The site on this putative pre-16S rRNA nuclease, from the Bacteroidota/Chlorobiota group, mixes oily and charged surface. Leucine, isoleucine and valine side chains lie exposed along its helices and a neighboring loop, with aspartates and arginines close beside them. A binder has to cover the hydrocarbon while leaving each charge either a partner or access to water.

The target sequence is: MVIKGRILSLDVGIKRVGIARSDVLQTIATPVGAFETNKVFQYLKNLFLSEPFEKIVVGWPVNLKGETGHATEMVEKFIKKLKKELPGVEIVTLDERFTSHLAQQSIAASGVSRKRRQEKGLVDAVAAAILLQDYLDRN

The starting binder is an antibody Fv with these heavy and light variable domains: VH: EVQLAESGGGLVQPGGSLRLSCAASGFPIFLHNMHWVRQVTGNGLEWVSTIGMTGRTTYSDSVKGRFTVSRENAKNALFLQINGLRAGDTAVYYCARPTSPNDRIAYLWGRGTLVTVSS VL: DIQMTQSPSSLSASLGDRVTITCRASQTINILLNWYQQKPGKAPKLLIYGADSLQIGVPSRFSGSGSGTDFTLTISSLQPEDFATYYCQQFKQRHPLTFGQGTRLEIK

Folding the sequences together gives this model.
């Protein structure tokens, strides 16, 4: 029996980071939640100790025309810190042009209650799960 | 509590159409890849179609161009429009969702809905 | 596409027998394989997931083993309710998901 490591995905924002994770066979993405950006590194280090992961997929923000911008610089700084705080974990990026928008549309169109839709970080966690599932389905 | 329920099957003449439904309860359907699988009488199971979280759709060659999978998040439901029906499309149609119990992969299945194509 | 080949296609056995059904994948699928039991007029029922994990509510006489390309479902002591058709299903590829052709288990 060959067990692979988990893969996480991060939807990095100024205030919050949406997180999703895979199973150890790298088949299904599940939303985890959203965390304050300034606190997420300690969370990830603690998570690594209890449930190791081998790879982090970071959403790479481009506008709908495929152009990079201010958000790209923020993500680059975030990735640099990830590498420092979690040495040995592979970091990859994946184009997220449509994942956050798709998450908002899917939640708004769904039967999810108004209370759930107003939960902070729901969109972030769903966007991370969409990003991760797309990654898993390609690989 | 977590369940899938298919409906919309029935008797139809060759060349006819039906719209199959799969109602999801206990989970939001948009957070999962969803599959349609059918079983021809006396035969094995055959994958028909998938709709991913992104809305991306794929189809088996035997149904491509005639079948359309979709979902309506407001209804928490998956649909399969089946057109140009032939005798070979007679089957029980199931919807299925992947699950990850104890970090292993399983599938949740509905009870199925029967489509019979006969003249 | 990944083809799944089950052996045997049908099998006659007596109550209390040890029964073994095999499933072979055309390429490695790690442990990404499920086993189902199906009785006439019923939907498939999950028995084993991830090659060897017993679904809740399934009797312990059922067991699964294997990885890579060769997988086995075993019933240690056949009971009357076990007469059914059994399918394996791979999920390494999900477009398409593919299934074995089935093994029909009948009373001798």
């Amino acid at each position: 029996m060959v067990i692979k490591g988990r893969i996480l995905s991060l939807d990095v924002g100024i205030k919050r980071v949406g997180i999703a994770r895979s199973d150890v066979l790298q088949t299904i993405a599940t939303p985890v939640g959203a965390f304050e950006t300034n606190k997420v590194f300690q969370y990830l280090k603690n998570l690594f100790l209890s449930e190791p992961f081998e790879k982090i997929v970071v959403g790479w923000p481009v506008n709908l025309k495929g152009e990079t911008g201010h958000a790209t610089e923020m993500v680059e700084k975030f990735i640099k810190k990830l590498k420092k705080e979690l040495p040995g974990v592979e970091i990859v990026t994946l184009d997220e042009r449509f994942t956050s928008h798709l998450a908002q549309q899917s939640i708004a169109a769904s039967g999810v209650s108004r209370k759930r839709r107003q939960e902070k970080g729901l969109v972030d966690a769903v966007a991370a799960a969409i990003l991760l599932q797309d990654y898993l389905d390609r690989n | 509590e977590v369940q899938l329920a298919e409906s919309g099957g029935g008797l139809v003449q060759p060349g006819g159409s039906l719209r199959l439904s799969c109602a999801a309860s206990g989970f939001p359907i948009f957070l999962h890849n969803m599959h349609w699988v059918r079983q021809v009488t006396g035969n094995g199971l055959e994958w028909v179609s998938t709709i991913g979280m992104t809305g991306r759709t794929t189809y088996s060659d035997s149904v491509k161009g005639r079948f359309t999978v979709s979902r309506e998040n407001a209804k928490n439901a998956l649909f399969l429009q089946i057109n140009g029906l032939r005798a070979g499309d007679t089957a029980v149609y199931y919807c299925a969702r992947p699950t990850s119990p104890n970090d292993r992969i399983a599938y949740l299945w509905g009870r199925g809905t029967l489509v019979t194509v006969s003249s | 596409d990944i083809q799944m080949t089950q052996s045997p296609s049908s099998l006659s056995a007596s109550l209390g027998d040890r029964v073994t059904i095999t499933c072979r994948a055309s390429q490695t699928i790690n442990i990404l394989l499920n086993w189902y039991q199906q009785k006439p007029g019923k939907a498939p029922k999950l028995l084993i997931y991830g090659a060897d994990s017993l679904q809740i509510g399934v009797p312990s006489r059922f067991s699964g083993s294997g990885s890579g390309t060769d997988f086995t479902l075993t019933i240690s002591s056949l009971q009357p309710e076990d007469f059914a058709t059994y399918y394996c299903q791979q999920f390494k590829q999900r477009h398409p998901l593919t299934f074995g052709q089935g093994t029909r288990l009948e009373i001798k």

Numbering runs sequentially along each chain and follows no antibody scheme. All structures here are computed, and every verdict on binding is a prediction drawn from the modeled interface, with nothing measured. Each mutant is built on the best design so far and compared with it.

For binding to the target, heavy G52Y is predicted to be beneficial. The glycine in CDR-H2 has no lasting contact with the target, whereas the tyrosine rests against target D137 on a helix. The ring probably fills space that glycine leaves empty, and its polar edge suits an acidic neighbor. The mutation is carried forward.

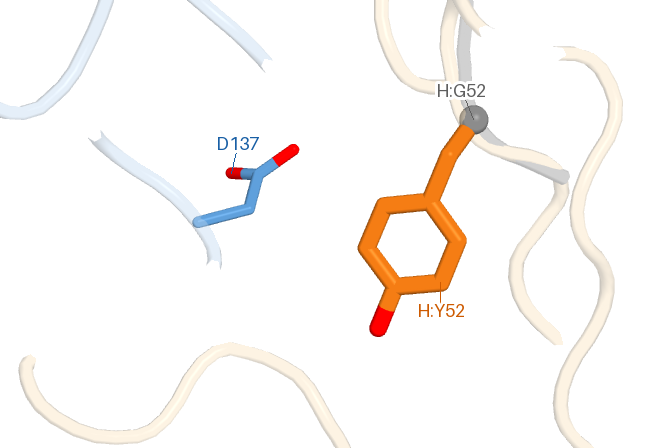
Heavy G52Y is shown beside target D137, with the old side chain in gray, the new one in orange and the target's residues in blue. Here and below, any dashes link polar atoms that lie close in one sampled model; the discussion ignores those that don't recur across predictions.

When heavy P98F is modeled, the complex is strongly destabilized. The proline in CDR-H3 sits against I28 of the target loop, but the phenylalanine mutant cannot be placed reliably on the target. The larger ring may not fit, or CDR-H3 may need the backbone restraint of proline, which stays.

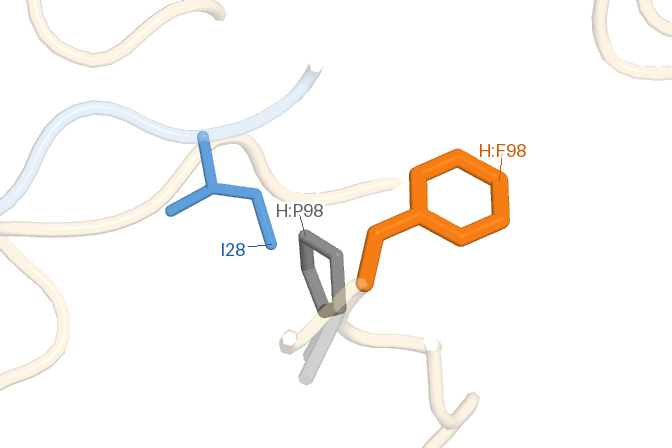
Heavy P98F is shown with target I28.

For light K92V, the computed binding verdict is very unfavorable. This CDR-L3 lysine has no consistent target contact, yet with valine the binding mode becomes uncertain. The contacts do not explain the loss, although a β-branched residue could alter the shape of the loop. The lysine is kept.

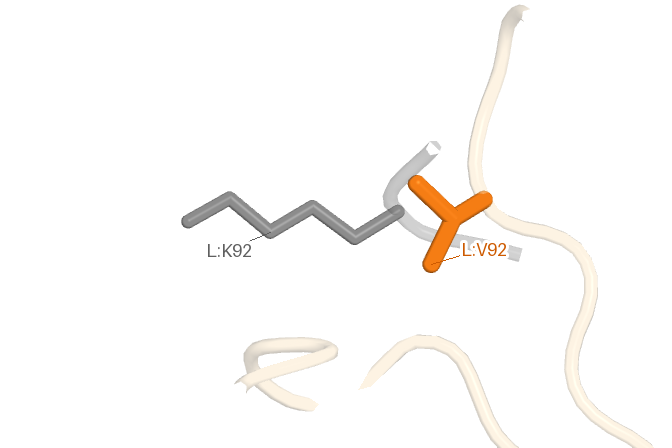
Light K92V is shown with no target residue near enough to draw.

Predicted affinity for the heavy L31F mutant goes down sharply. The CDR-H1 leucine lies against V126 on a target helix, and phenylalanine leaves no dependable arrangement of the complex. Both side chains are hydrophobic, so the likely difficulty is the size and flatness of the ring. Leucine remains.

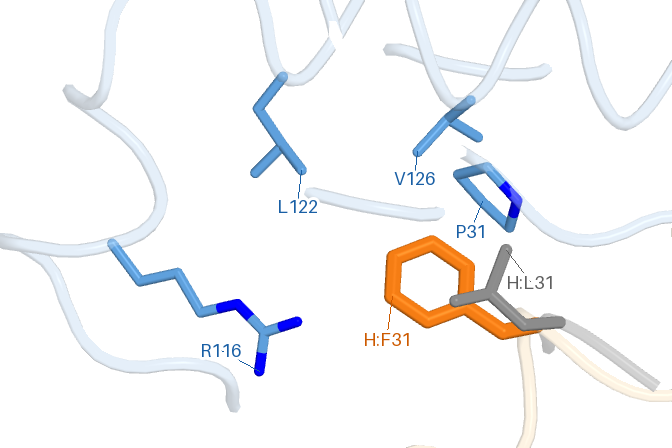
Heavy L31F is shown among target P31, R116, L122 and V126.

In the modeled complex, heavy P98W is a strongly affinity-reducing change. Proline's contact with target I28 gives way to a structure too uncertain to interpret. Tryptophan, like phenylalanine, adds bulk and frees the backbone at once, so either effect could be responsible. The mutation is dropped.

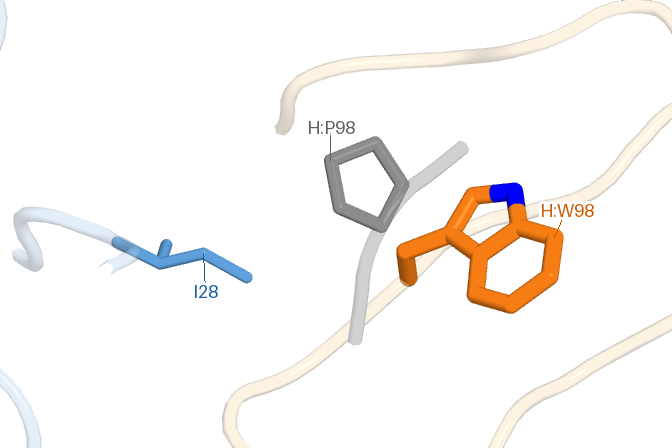
Heavy P98W is shown next to target I28.

Light N30Y is predicted to be neutral for binding. The CDR-L1 asparagine rests on V2 near the target's N-terminus, while tyrosine only grazes that residue. The extra aromatic surface apparently finds little to cover here, and the best design so far keeps asparagine.

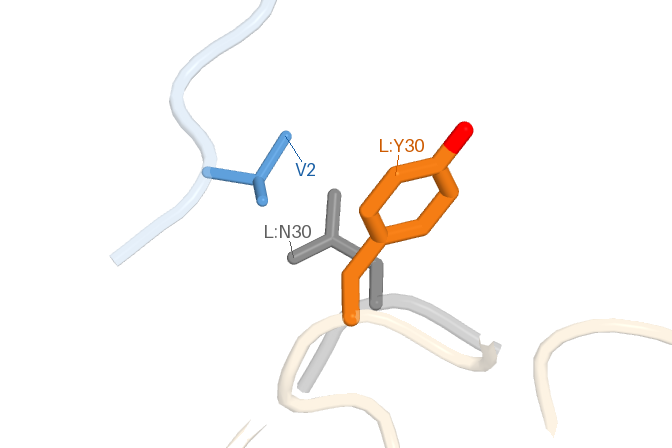
Light N30Y is shown with target V2.

When light F91L is modeled, the complex is stabilized. Neither phenylalanine nor leucine at this CDR-L3 position makes a sustained contact with the target, so direct contacts do not account for the gain. This part of CDR-L3 often lies against the heavy chain, and a smaller side chain might let the binding loops settle better. Light F91L joins heavy G52Y in the best design so far.

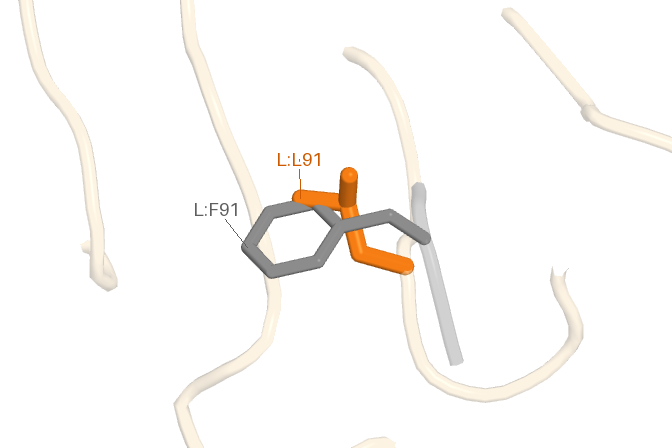
Light F91L is shown without target residues, as none is close enough to draw.

For heavy L31F on this new background, the predicted verdict is very unfavorable. The leucine now touches target P31 as well as V126, and phenylalanine again yields no trustworthy placement. The same result on two backgrounds supports the inference that this patch suits the shape of leucine, which is retained.

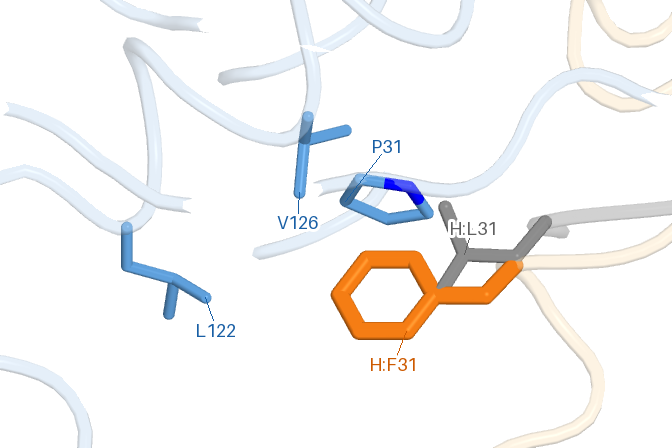
Heavy L31F is shown with target P31, L122 and V126.

Predicted affinity for heavy M53N falls steeply. The CDR-H2 methionine lies across I130 and Q133 on a target helix, while the asparagine mutant has no well-defined bound position. A short polar amide is probably a poor substitute for a long nonpolar chain against isoleucine. Methionine stays.

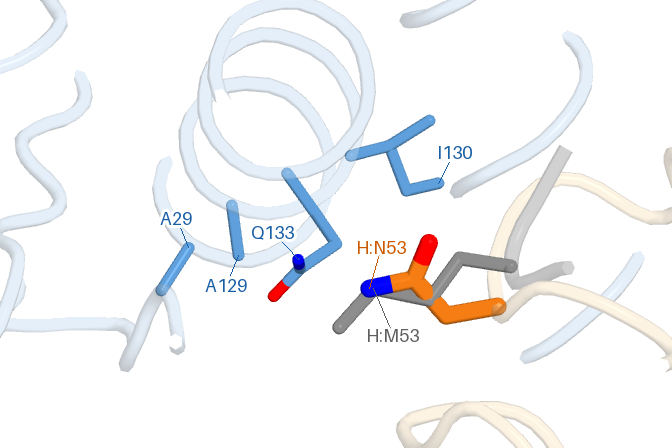
Heavy M53N is laid onto the earlier design's pose, with target A29, A129, I130 and Q133.

Heavy D103Y is expected to be a strongly affinity-reducing change. The CDR-H3 aspartate forms a salt bridge with target R6 and sits against target D23 and V24. With tyrosine, the model no longer settles on a credible complex. Losing the charge that pairs with the arginine is a plausible cause, though the added bulk may also matter. Aspartate is kept.

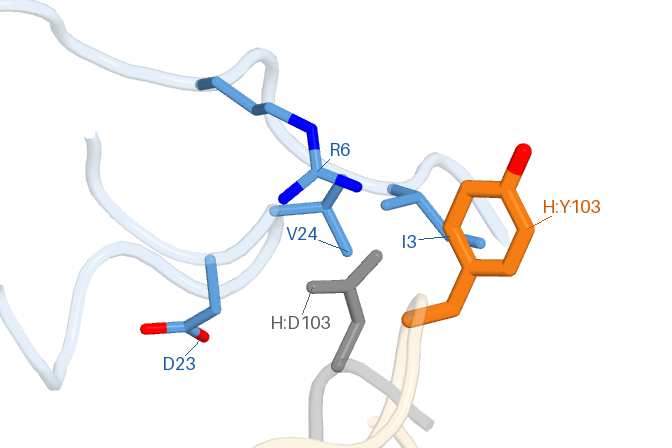
Heavy D103Y is shown with target I3, R6, D23 and V24.

For binding to the target, heavy S100M is predicted to be highly detrimental. The CDR-H3 serine only brushes target D23 and I28, and methionine presses against both. Elsewhere, however, heavy F30 loses its contact with target V126 and heavy D103 loses its contact with target V24. The longer side chain seems to gain local packing by pushing other parts of the interface out of place, and it is not adopted.

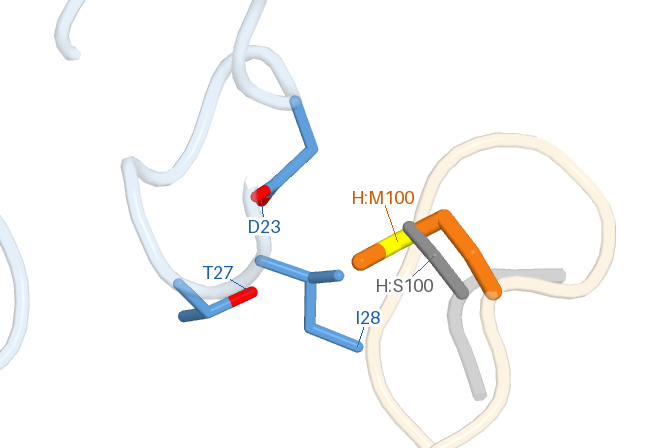
Heavy S100M is shown with target D23, T27 and I28.

When heavy R104F is modeled, the stability of the complex is essentially unaffected. The CDR-H3 arginine skims target M1 and L25, whereas phenylalanine settles onto L25. In exchange, light I31 and light L32 lose their hold on that leucine, and light N30 loses its hydrogen bond to the backbone of target V2. Gain and loss appear to cancel, and arginine stays.

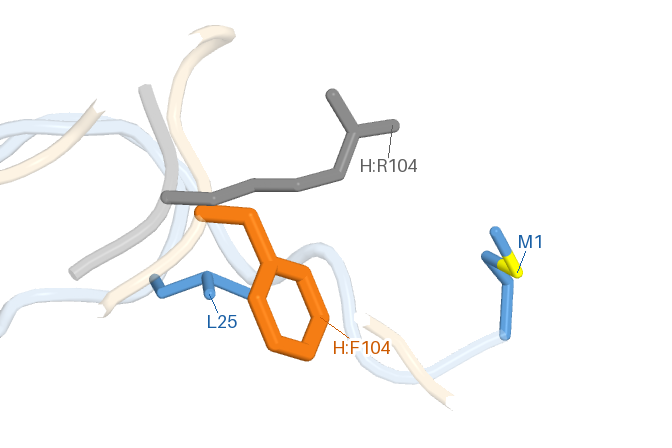
Heavy R104F is shown with target M1 and L25.

For the reversion heavy Y52G, the computed verdict is unfavorable. Removing the ring removes the contact with target D137, and glycine supplies nothing in its place. The tyrosine's predicted benefit therefore holds with light L91 present, and it is retained.

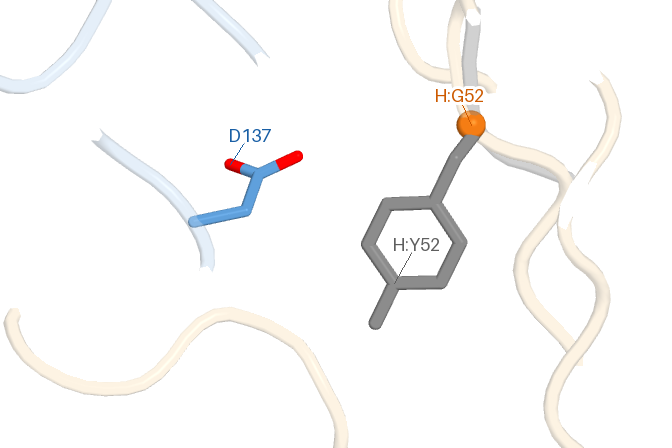
Heavy Y52G is shown beside target D137.

Predicted affinity for heavy M53L drops by a wide margin. Leucine meets target I130 and Q133 just as methionine does, so the contact partners alone do not explain the result. Taken with the asparagine mutant, it suggests that the reach and flexibility of an unbranched chain matter beyond hydrophobicity. The best design so far keeps methionine.

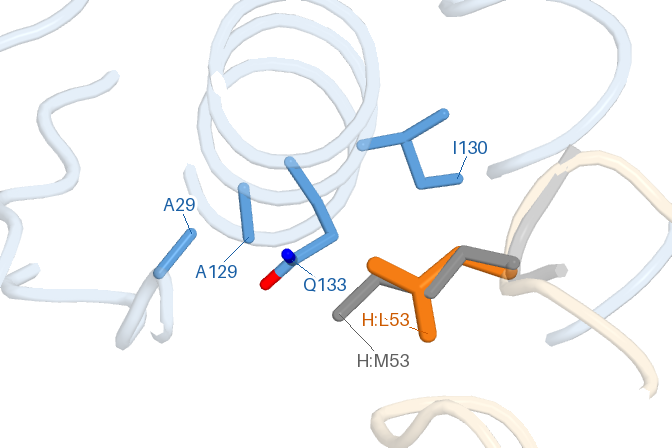
Heavy M53L is shown with target A29, A129, I130 and Q133.

In the modeled complex, heavy R56D is a change that greatly reduces affinity. This CDR-H2 arginine lies near the like charge of target R138 in the starting design, but has no stable target contact in the best design so far. Reversing the charge might seem attractive, yet the aspartate mutant cannot be positioned with confidence. The contacts offer no reason, and arginine remains.

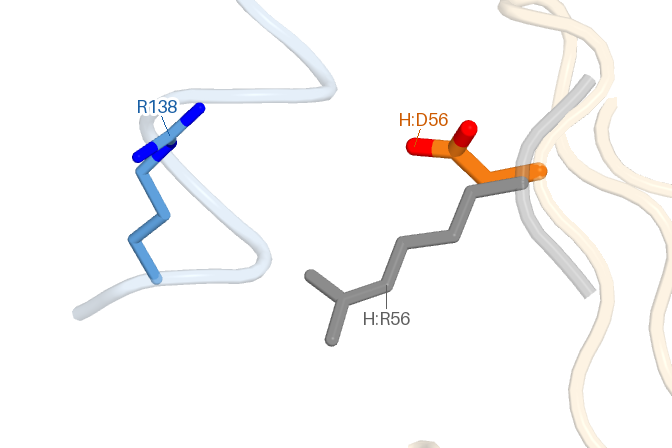
Heavy R56D is shown with target R138.

Heavy P98R is predicted to be very detrimental to binding. Arginine keeps proline's contact with target I28, but its surroundings rearrange. Heavy I105 leaves target I28 and picks up target L25, and heavy D103 loses target D23. Light R94 gains a hydrogen bond to the backbone of target Q26 and a contact with target L136, which evidently do not compensate. As with the aromatic replacements, the likely lesson is that a compact, restrained residue holds CDR-H3 in register, and proline stays.

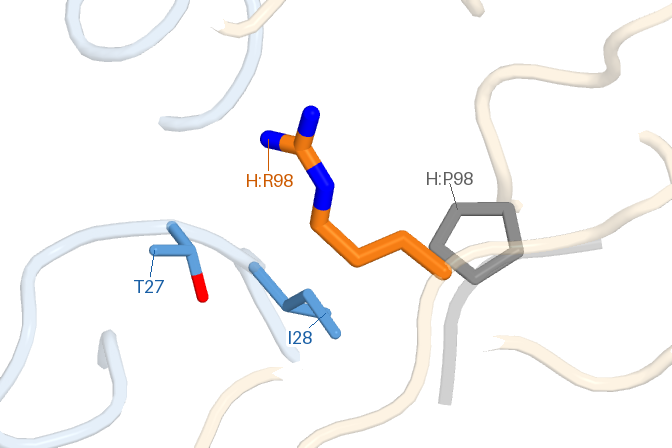
Heavy P98R is shown with target T27 and I28.

When light N30G is modeled, the complex is about as stable as before. Glycine gives up both the packing against target V2 and the hydrogen bond to its backbone, and heavy F30 loses touch with target V126. Since tyrosine is also tolerated, the asparagine's contacts probably contribute little, perhaps because water can satisfy the same groups. The mutation is not carried forward.

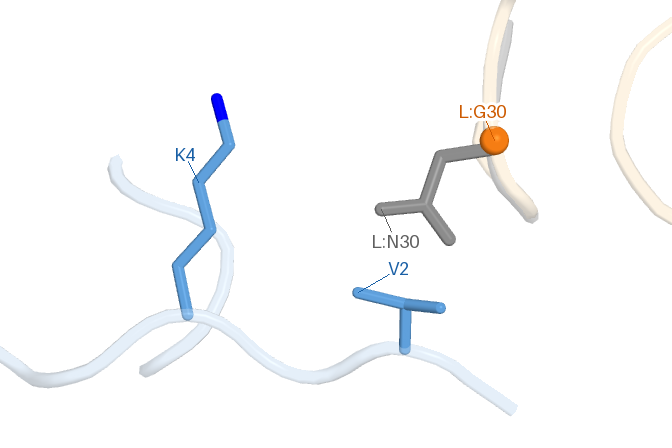
Light N30G is shown with target V2 and K4.

The best design overall is heavy G52Y/light F91L, which is predicted to bind far better than the starting Fv and has a confidently modeled interface. Its sequence is: VH: EVQLAESGGGLVQPGGSLRLSCAASGFPIFLHNMHWVRQVTGNGLEWVSTIYMTGRTTYSDSVKGRFTVSRENAKNALFLQINGLRAGDTAVYYCARPTSPNDRIAYLWGRGTLVTVSS VL: DIQMTQSPSSLSASLGDRVTITCRASQTINILLNWYQQKPGKAPKLLIYGADSLQIGVPSRFSGSGSGTDFTLTISSLQPEDFATYYCQQLKQRHPLTFGQGTRLEIK

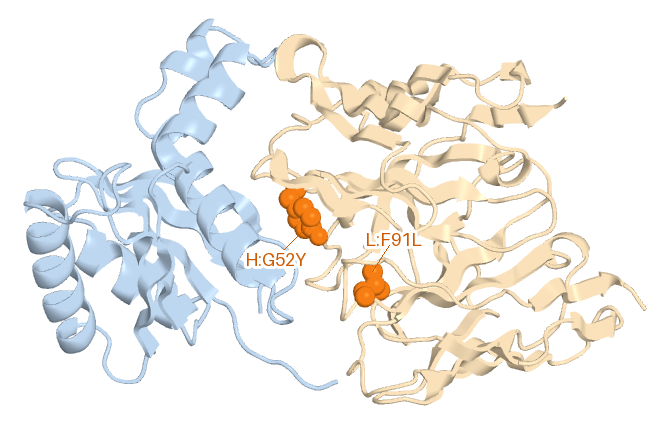
The whole final complex is shown with the target in pale blue, the binder in pale orange and the side chains that differ from the start as orange spheres.

On the target's helices, the predictions favor closely fitted side chains: leucine at heavy 31 against target V126 and nearby P31, methionine at heavy 53 across target I130 and Q133, and tyrosine over glycine at heavy 52 beside target D137. Around the target loop, they favor proline at heavy 98 against target I28, a small residue such as serine at heavy 100, and aspartate at heavy 103 to pair with target R6. Heavy F30 on target S106, I107, S110 and V126, the hydrogen bond from heavy N33 to target D137, and heavy I105 on target T27 and I28 also form part of the modeled interface, although no mutant tests them directly.

Away from direct contact, the predictions prefer leucine to phenylalanine at light 91 and argue against light K92V and heavy R56D, so a residue without a target partner is not necessarily free to change. Light 30 and heavy 104 accept the replacements tried, with no predicted gain. The changes to avoid are added bulk at heavy 31, 98 or 100, a shorter branched side chain at heavy 53, and an aromatic ring in place of the acid at heavy 103.